# Side-chain replacements in a minibinder against the Ig-like domain of human V-set and immunoglobulin domain-containing protein 10-like 2

The surface this binder covered was a patch of beta strands and adjoining loops on an Ig-like domain of human V-set and immunoglobulin domain-containing protein 10-like 2. Methionine, valine, leucine and phenylalanine side chains lay there among threonines, serines and glutamines, facing a helical minibinder of 93 residues.

Target sequence: PALAPPALCTVMLWEPLGRPTCWSTATMGDQFIMLSCEWPGGEPPATLGWLDEQQQPLGGSSSSMAVHLLQAQEDLAGREFTCRGTHLLRTPDPHCHLQLE

Starting binder sequence: GGMSRARLKSRLAILALIVMLLQLAVGLVPDQSETPAVQRRILRKLRGFLDQLEEGGSPADREFVREVRQEVEENRDETIAIMRRIQRARRAQ

The predicted pose of the binder on its target:
């Protein structure tokens, strides 16, 4: 029998399903609020990042889940934050918008 | 003297962040067994979150995250104990 062809001829990529989901959590000490965003399931994994109201990055990007810490002492009520998901098989980039109370 | 009110609040905030990050990390690992291999995988996720948090925020936020990292590294057994409690709670659901 012939040898199987090399696996290099098959590339298996797929996008994550749905859209990123996001939420905020206050610490028990009420010193910080953590922003969390997830979009699992893709190959390669999606890249996620948090953006401020001017759509500027708030920190580094991460795969499948992104977190960012805010100091609770600032006036955060009503502020909006956006988690942007990036994946090579998904255009346009989906977003998750979060408005703090 | 003893522990000040401000220092107590800081230590409680550190513990709270550890618990929140461990809840996220446990949720990212499908295998909920309490083996060393799974524990190492969960701890790698936790460290990844700490890396993300340390890259952003104000200098005070980054200093707080460094304190949390030090607590995790110096108190590995306690961190694993919290991890196991979270794993057990998820299996009970």
């Amino acid at each position: 029998p012939a040898l199987a062809p090399p696996a290099l001829c098959t590339v298996m990529l797929w996008e994550p399903l749905g859209r990123p989901t996001c939420w905020s959590t206050a610490t028990m000490g009420d010193q910080f609020i953590m922003l969390s965003c997830e979009w699992p399931g893709g190959e390669p994994p999606a890249t996620l990042g948090w953006l401020d109201e001017q759509q500027q990055p708030l920190g580094g990007s991460s795969s499948s889940m992104a977190v960012h810490l805010l100091q609770a002492q600032e006036d955060l009520a009503g502020r909006e934050f956006t988690c942007r998901g990036t994946h090579l098989l998904r255009t346009p980039d989906p977003h998750c918008h979060l408005q703090l109370e | 003297g003893g522990m000040s009110r401000a220092r107590l609040k800081s230590r409680l905030a550190i513990l709270a962040l550890i618990v929140m990050l461990l809840q996220l990390a446990v949720g990212l690992v499908p295998d909920q067994s309490e083996t060393p291999a799974v524990q190492r995988r969960i701890l790698r996720k936790l460290r990844g979150f700490l890396d993300q948090l340390e890259e952003g925020g104000s200098p005070a936020d980054r200093e707080f995250v460094r304190e949390v990292r030090q607590e995790v590294e110096e108190n590995r057994d306690e961190t694993i104990a919290i991890m196991r409690r979270i794993q057990r709670a998820r299996r009970a659901q």

Every structure and every verdict on binding here came from computation, not from experiment. Each mutant was built on the current lead, meaning the best design up to that point.

## 1. Leucine in place of Phe49

Phe49, on the binder's second helix, rested against target Met65 and Val67. With leucine in its place, the binder appeared to match the starting design in predicted binding. Leu49 kept Val67 but let go of Met65, and binder Ala16 lost its contact with target Thr27. An aromatic ring was apparently dispensable here, but with no gain, the starting design remained the lead.

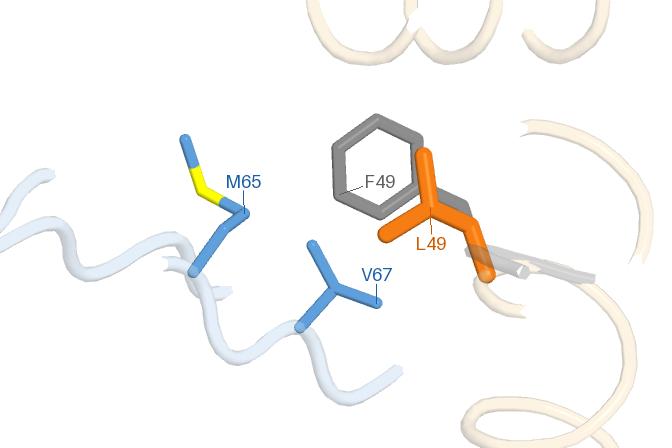
Leucine (orange) in place of Phe49 (gray), with target Met65 and Val67 in blue. Each close-up shows one of several predicted models, with close polar atoms joined by dashes; the text follows the consensus of the predictions, so the two can differ.

## 2. Leucine in place of Gly56

Gly56 sat in a binder loop, just grazing target Leu58, Gly59 and His68. Following its replacement with leucine, the complex was predicted to be far less stable. No reliable binding arrangement emerged. There may have been no room for a side chain, or the turn may have needed backbone angles that glycine adopts most easily.

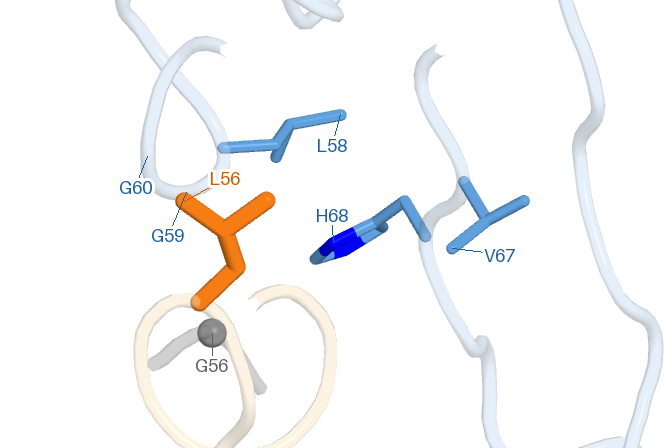
Leucine in place of Gly56, overlaid on the earlier design's pose near target Leu58, Gly59 and His68.

## 3. Aspartate in place of Leu53

Leu53, on the second helix, lay across target Val67, His68 and Leu69. Where aspartate took its place, computed affinity fell steeply, and the binder could not be placed with confidence. The likely cost was burying a carboxylate, stripped of its water, against a largely nonpolar stretch of strand.

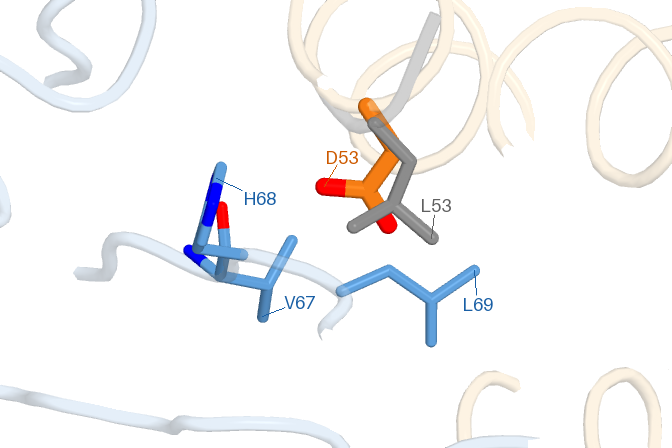
Aspartate in place of Leu53, overlaid on the earlier design's pose beside target Val67, His68 and Leu69.

## 4. Threonine in place of Leu17

Leu17, on the first helix, made only glancing contact with target Met34 and Leu69. Set against the current lead, the threonine mutant was predicted to bind more weakly. Its position on the target was uncertain, and such light contacts hardly explained the loss. Threonine is a poorer helix former than leucine, which may have contributed.

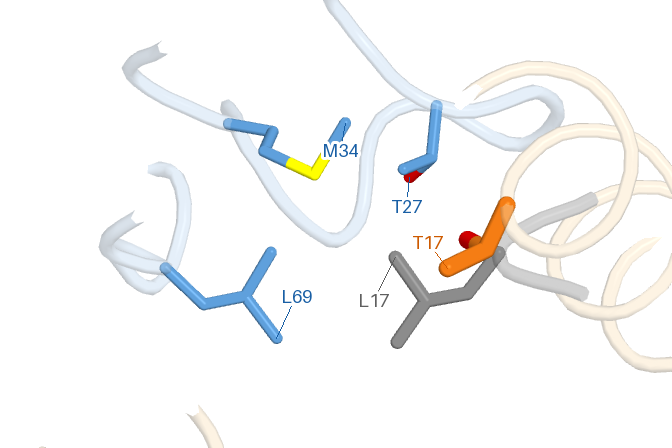
Threonine in place of Leu17, with target Thr27, Met34 and Leu69.

## 5. Tyrosine in place of Phe49

Tyrosine added a hydroxyl to the ring that lay against target Met65 and Val67. The effect on modelled binding was detrimental, and the mutant had no well-defined pose. Since leucine had been tolerated, the position probably preferred a wholly nonpolar side chain, with either no room or no partner for the hydroxyl.

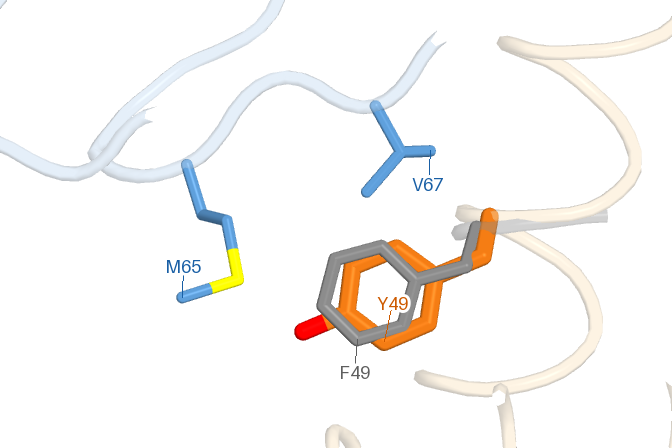
Tyrosine in place of Phe49, beside target Met65 and Val67.

## 6. Leucine in place of Met20

Met20 reached from the first helix to target Thr25, Thr27 and Met34. Under the leucine replacement, predicted affinity moved downward. The model was too uncertain to show new contacts. Leucine is also hydrophobic, so shape was the likelier problem: it is shorter than methionine and forks where methionine stays slender.

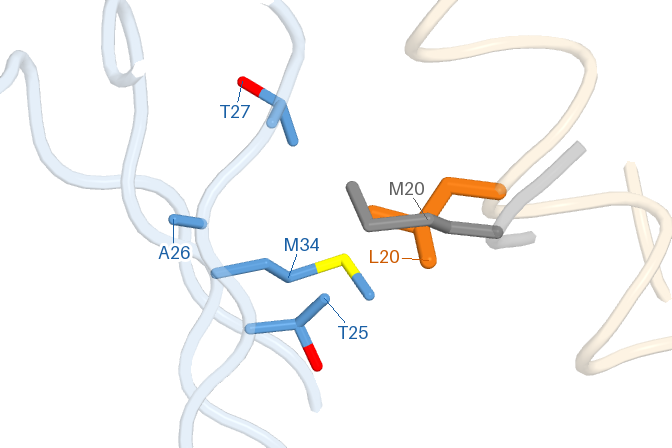
Leucine in place of Met20, with target Thr25, Ala26, Thr27 and Met34.

## 7. Serine in place of Ala16

Ala16, on the first helix, touched Thr27 in a target loop. With serine in place, the binder was predicted to outbind the current lead, and this mutant took over.

Ser16 kept the Thr27 contact, met target Met28 and formed a hydrogen bond to that residue's backbone. Binder Leu12 also settled against Met28, although binder Gln52 lost its hydrogen bond to the backbone of target Met65. Serine was probably small enough to fit the alanine site while giving an exposed backbone group a partner.

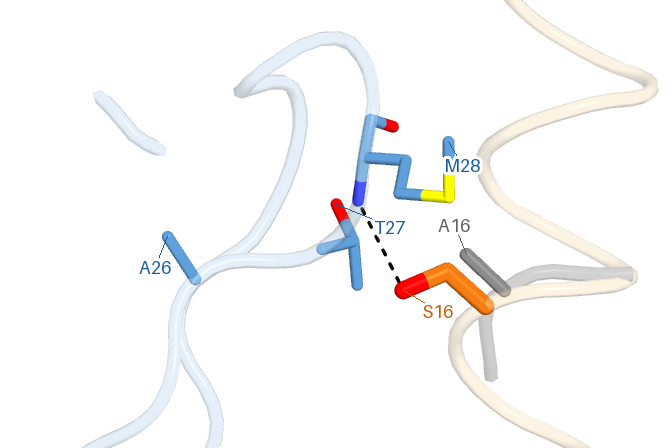
Serine in place of Ala16, next to target Ala26, Thr27 and Met28.

## 8. Isoleucine in place of Leu24 and lysine in place of Glu55

Leu24, on the first helix, leaned on target Met65, while Glu55, on the second, only brushed target Gly60. Following both replacements, the modelled complex was much less stable than that of the Ser16 lead, and no convincing pose remained. Isoleucine's branch near the backbone could have spoiled the packing, or the charge reversal could have been costly. Neither was tested alone, so the blame could not be assigned.

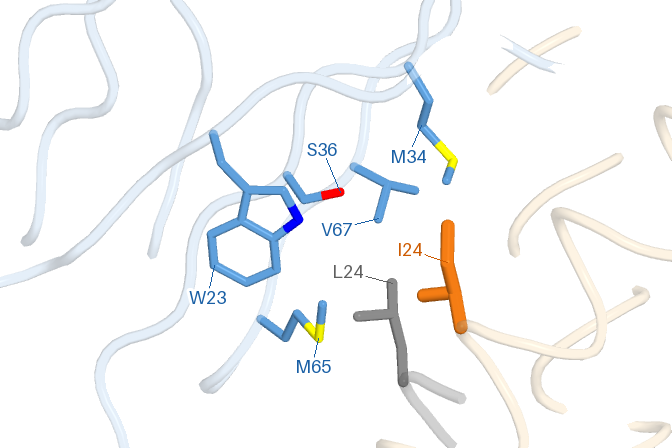
Isoleucine in place of Leu24, with target Trp23, Met34, Ser36, Met65 and Val67.

## 9. Threonine in place of Ala60

Ala60, on the binder's third helix, lay just within reach of target Gln71. Where threonine was substituted, predicted affinity was essentially preserved. Thr60 made the same marginal contact, which suggested a rim position with space for a slightly larger group but little to gain from it. The lead kept alanine.

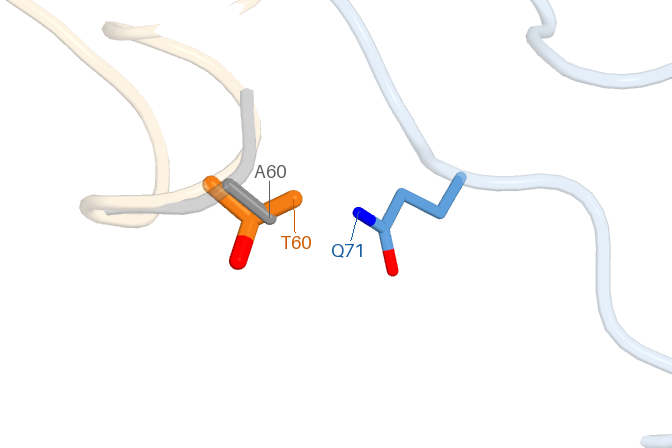
Threonine in place of Ala60, near target Gln71.

## 10. Arginine in place of Ser10 and leucine in place of Phe49

Ser10, on the first helix, skimmed target Gln31, and Phe49 still lay against target Met65 and Val67. Compared with the current lead, the double mutant was far stronger in predicted binding, and both replacements were carried forward.

Arg10 also only skimmed Gln31, and Leu49 touched Val67 alone. Elsewhere, binder Leu28 came to rest on target Met65, and binder Gln52 regained its hydrogen bond to the Met65 backbone. The smaller leucine may have let the helices sit differently, and arginine may have steadied the first helix. Leu49 had been neutral before Ser16 was present, however, and Arg10 was never tried alone, so the credit belonged to the pair.

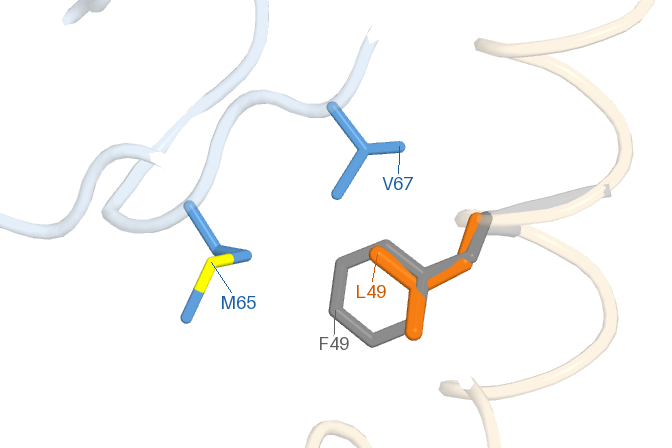
Leucine in place of Phe49, shown with target Met65 and Val67.

## 11. Leucine in place of Lys9

Lys9, on the first helix, used its backbone to form a hydrogen bond with target Gln31. The computed effect of leucine on binding was favorable, and this mutant became the lead. Leu9 made the same backbone bond and nothing new, so the contacts did not account for the gain. Leucine's strong preference for helices was one possible explanation.

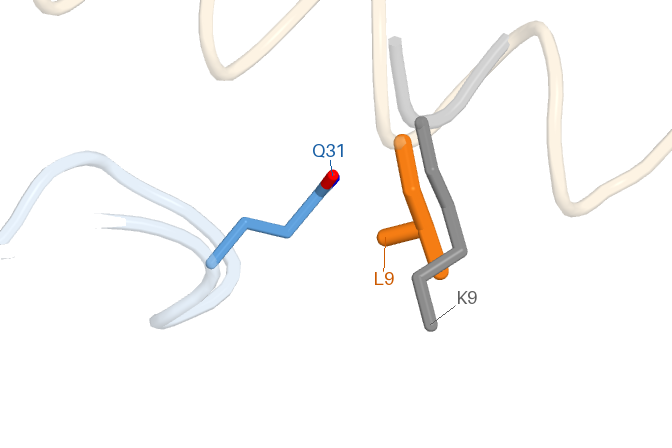
Leucine in place of Lys9, beside target Gln31.

## 12. Histidine in place of Leu9

The newly installed Leu9 likewise met target Gln31 through its backbone. Under the histidine replacement, expected affinity went down, so leucine stayed. His9 retained the hydrogen bond, again leaving the contacts uninformative. Histidine and lysine both favor helices less than leucine does, which would fit an effect on the helix itself.

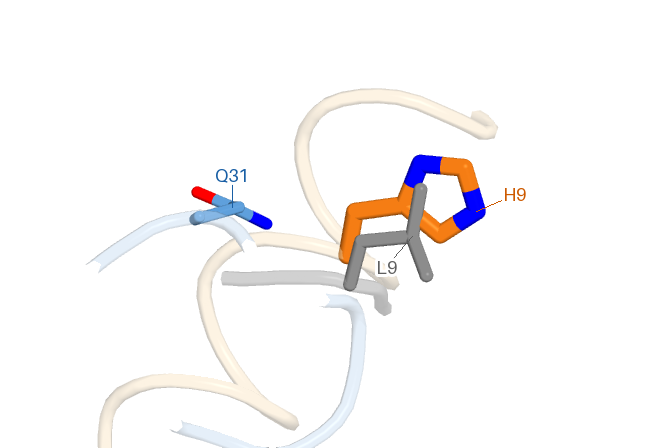
Histidine in place of Leu9, beside target Gln31.

## 13. Valine in place of Leu28

Binder Leu28, at the end of the first helix, lay against target Met65. With valine in place, the binder appeared to underperform the current lead in the predictions.

Val28 still reached Met65, and binder Leu49 now touched it too. Binder Gln52 lost its hydrogen bonds to target Ser62 and the Met65 backbone, while gaining one to the backbone of target Gly60 and a contact with target Ala66. The shorter side chain may have shifted the binder into a less favorable hydrogen-bonding arrangement.

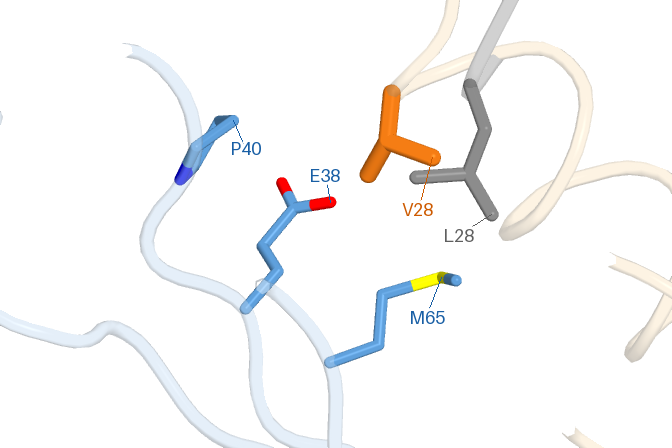
Valine in place of Leu28, with target Glu38, Pro40 and Met65.

## 14. Glutamine in place of Met20

Met20 still spanned target Thr25, Thr27 and Met34. Following its replacement with glutamine, the complex was predicted to be about equally stable, and the lead kept methionine.

Gln20 exchanged that packing for hydrogen bonds to target Thr25 and the backbone of target Ala26, while binder Leu17 closed onto target Met34. The new contacts plausibly offset the lost ones. Taken with the leucine result, this suggested that reach and flexibility mattered more here than hydrophobicity.

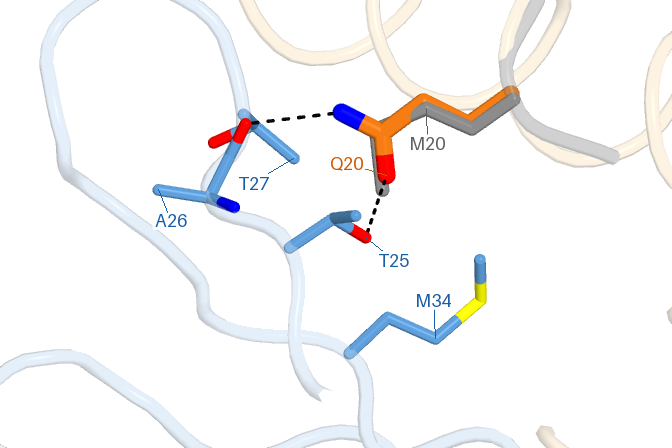
Glutamine in place of Met20, with target Thr25, Ala26, Thr27 and Met34.

## 15. Arginine in place of Leu21

Leu21, on the first helix, covered target Met34. Where arginine was introduced, predicted affinity dropped sharply, leaving no trustworthy picture of the complex. A long, charged side chain probably could neither fit nor stay hydrated against this methionine.

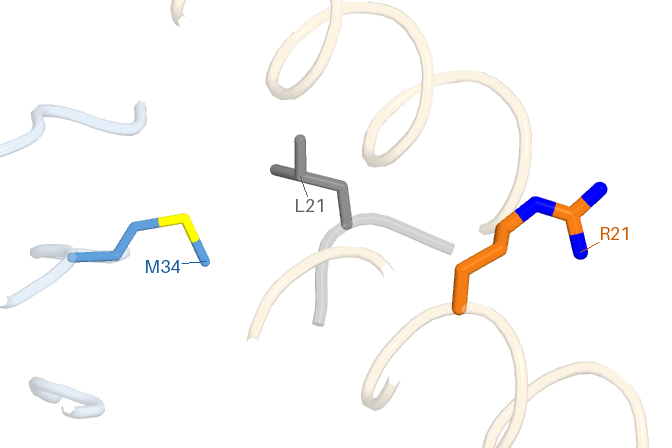
Arginine in place of Leu21, overlaid on the earlier design's pose beside target Met34.

## 16. Lysine in place of Leu49 and leucine in place of Ala60

Leu49 sat against target Val67, and binder Ala60 scarcely reached target Gln71. Against the current lead, this double mutant was computed to bind far more weakly, and its placement was unresolved. A charge beside Val67 was the more plausible cause, given the tyrosine result at position 49 and the tolerance for threonine at position 60. Still, the bulkier Leu60 could not be ruled out.

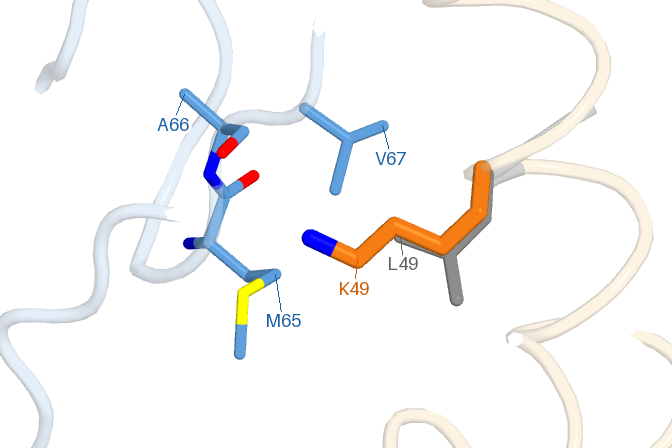
Lysine in place of Leu49, overlaid on the earlier design's pose with target Met65, Ala66 and Val67.

## The final design and what the target wants

The best design overall was mutant 11, which ranked far above the start in predicted binding and had a confidently modelled interface. It carried leucine in place of Lys9, arginine in place of Ser10, serine in place of Ala16 and leucine in place of Phe49.

Final binder sequence: GGMSRARLLRRLAILSLIVMLLQLAVGLVPDQSETPAVQRRILRKLRGLLDQLEEGGSPADREFVREVRQEVEENRDETIAIMRRIQRARRAQ

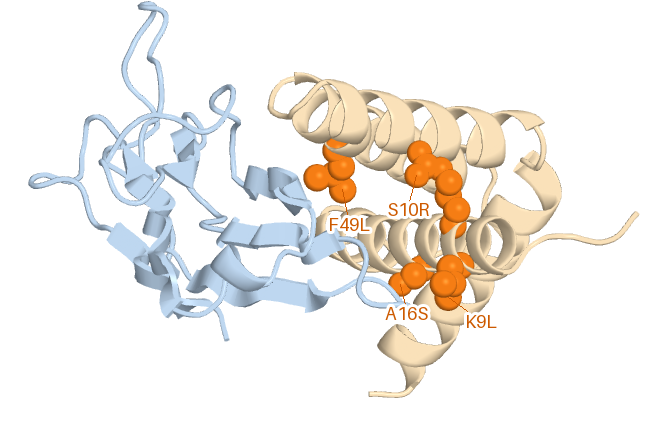
The whole final complex, with the target in pale blue, the binder in pale orange and the side chains that differ from the start as orange spheres.

The predictions favored a nonpolar binder face over the target's strands. On the first helix, Leu21 covered target Met34, Leu24 met target Trp23 and Met65, and Leu28 also lay on Met65. On the second, Leu49 met target Val67 and Leu53 spanned target Val67 to Leu69. Phe64, on the third, rested against target Phe32 and Leu69, though it was never varied.

Polar side chains suited the interface where they found partners. Ser16 bonded to the backbone of target Met28, with binder Leu12 packed alongside, and Gln52 bonded to target Ser62 and the backbone of Met65 and Val67. Binder position 20 did best with a long, flexible side chain, either methionine or glutamine. At the rim, the predictions favored leucine at positions 9 and 17 and glycine at 56, along with Arg10 in combination with Leu49.

They argued most strongly against charge at binder positions 21 and 53, and probably 49, and against bulk at 56. Tyrosine at 49, leucine at 20, histidine at 9, threonine at 17 and valine at 28 also lowered predicted binding, and isoleucine at 24 together with lysine at 55 lowered it greatly.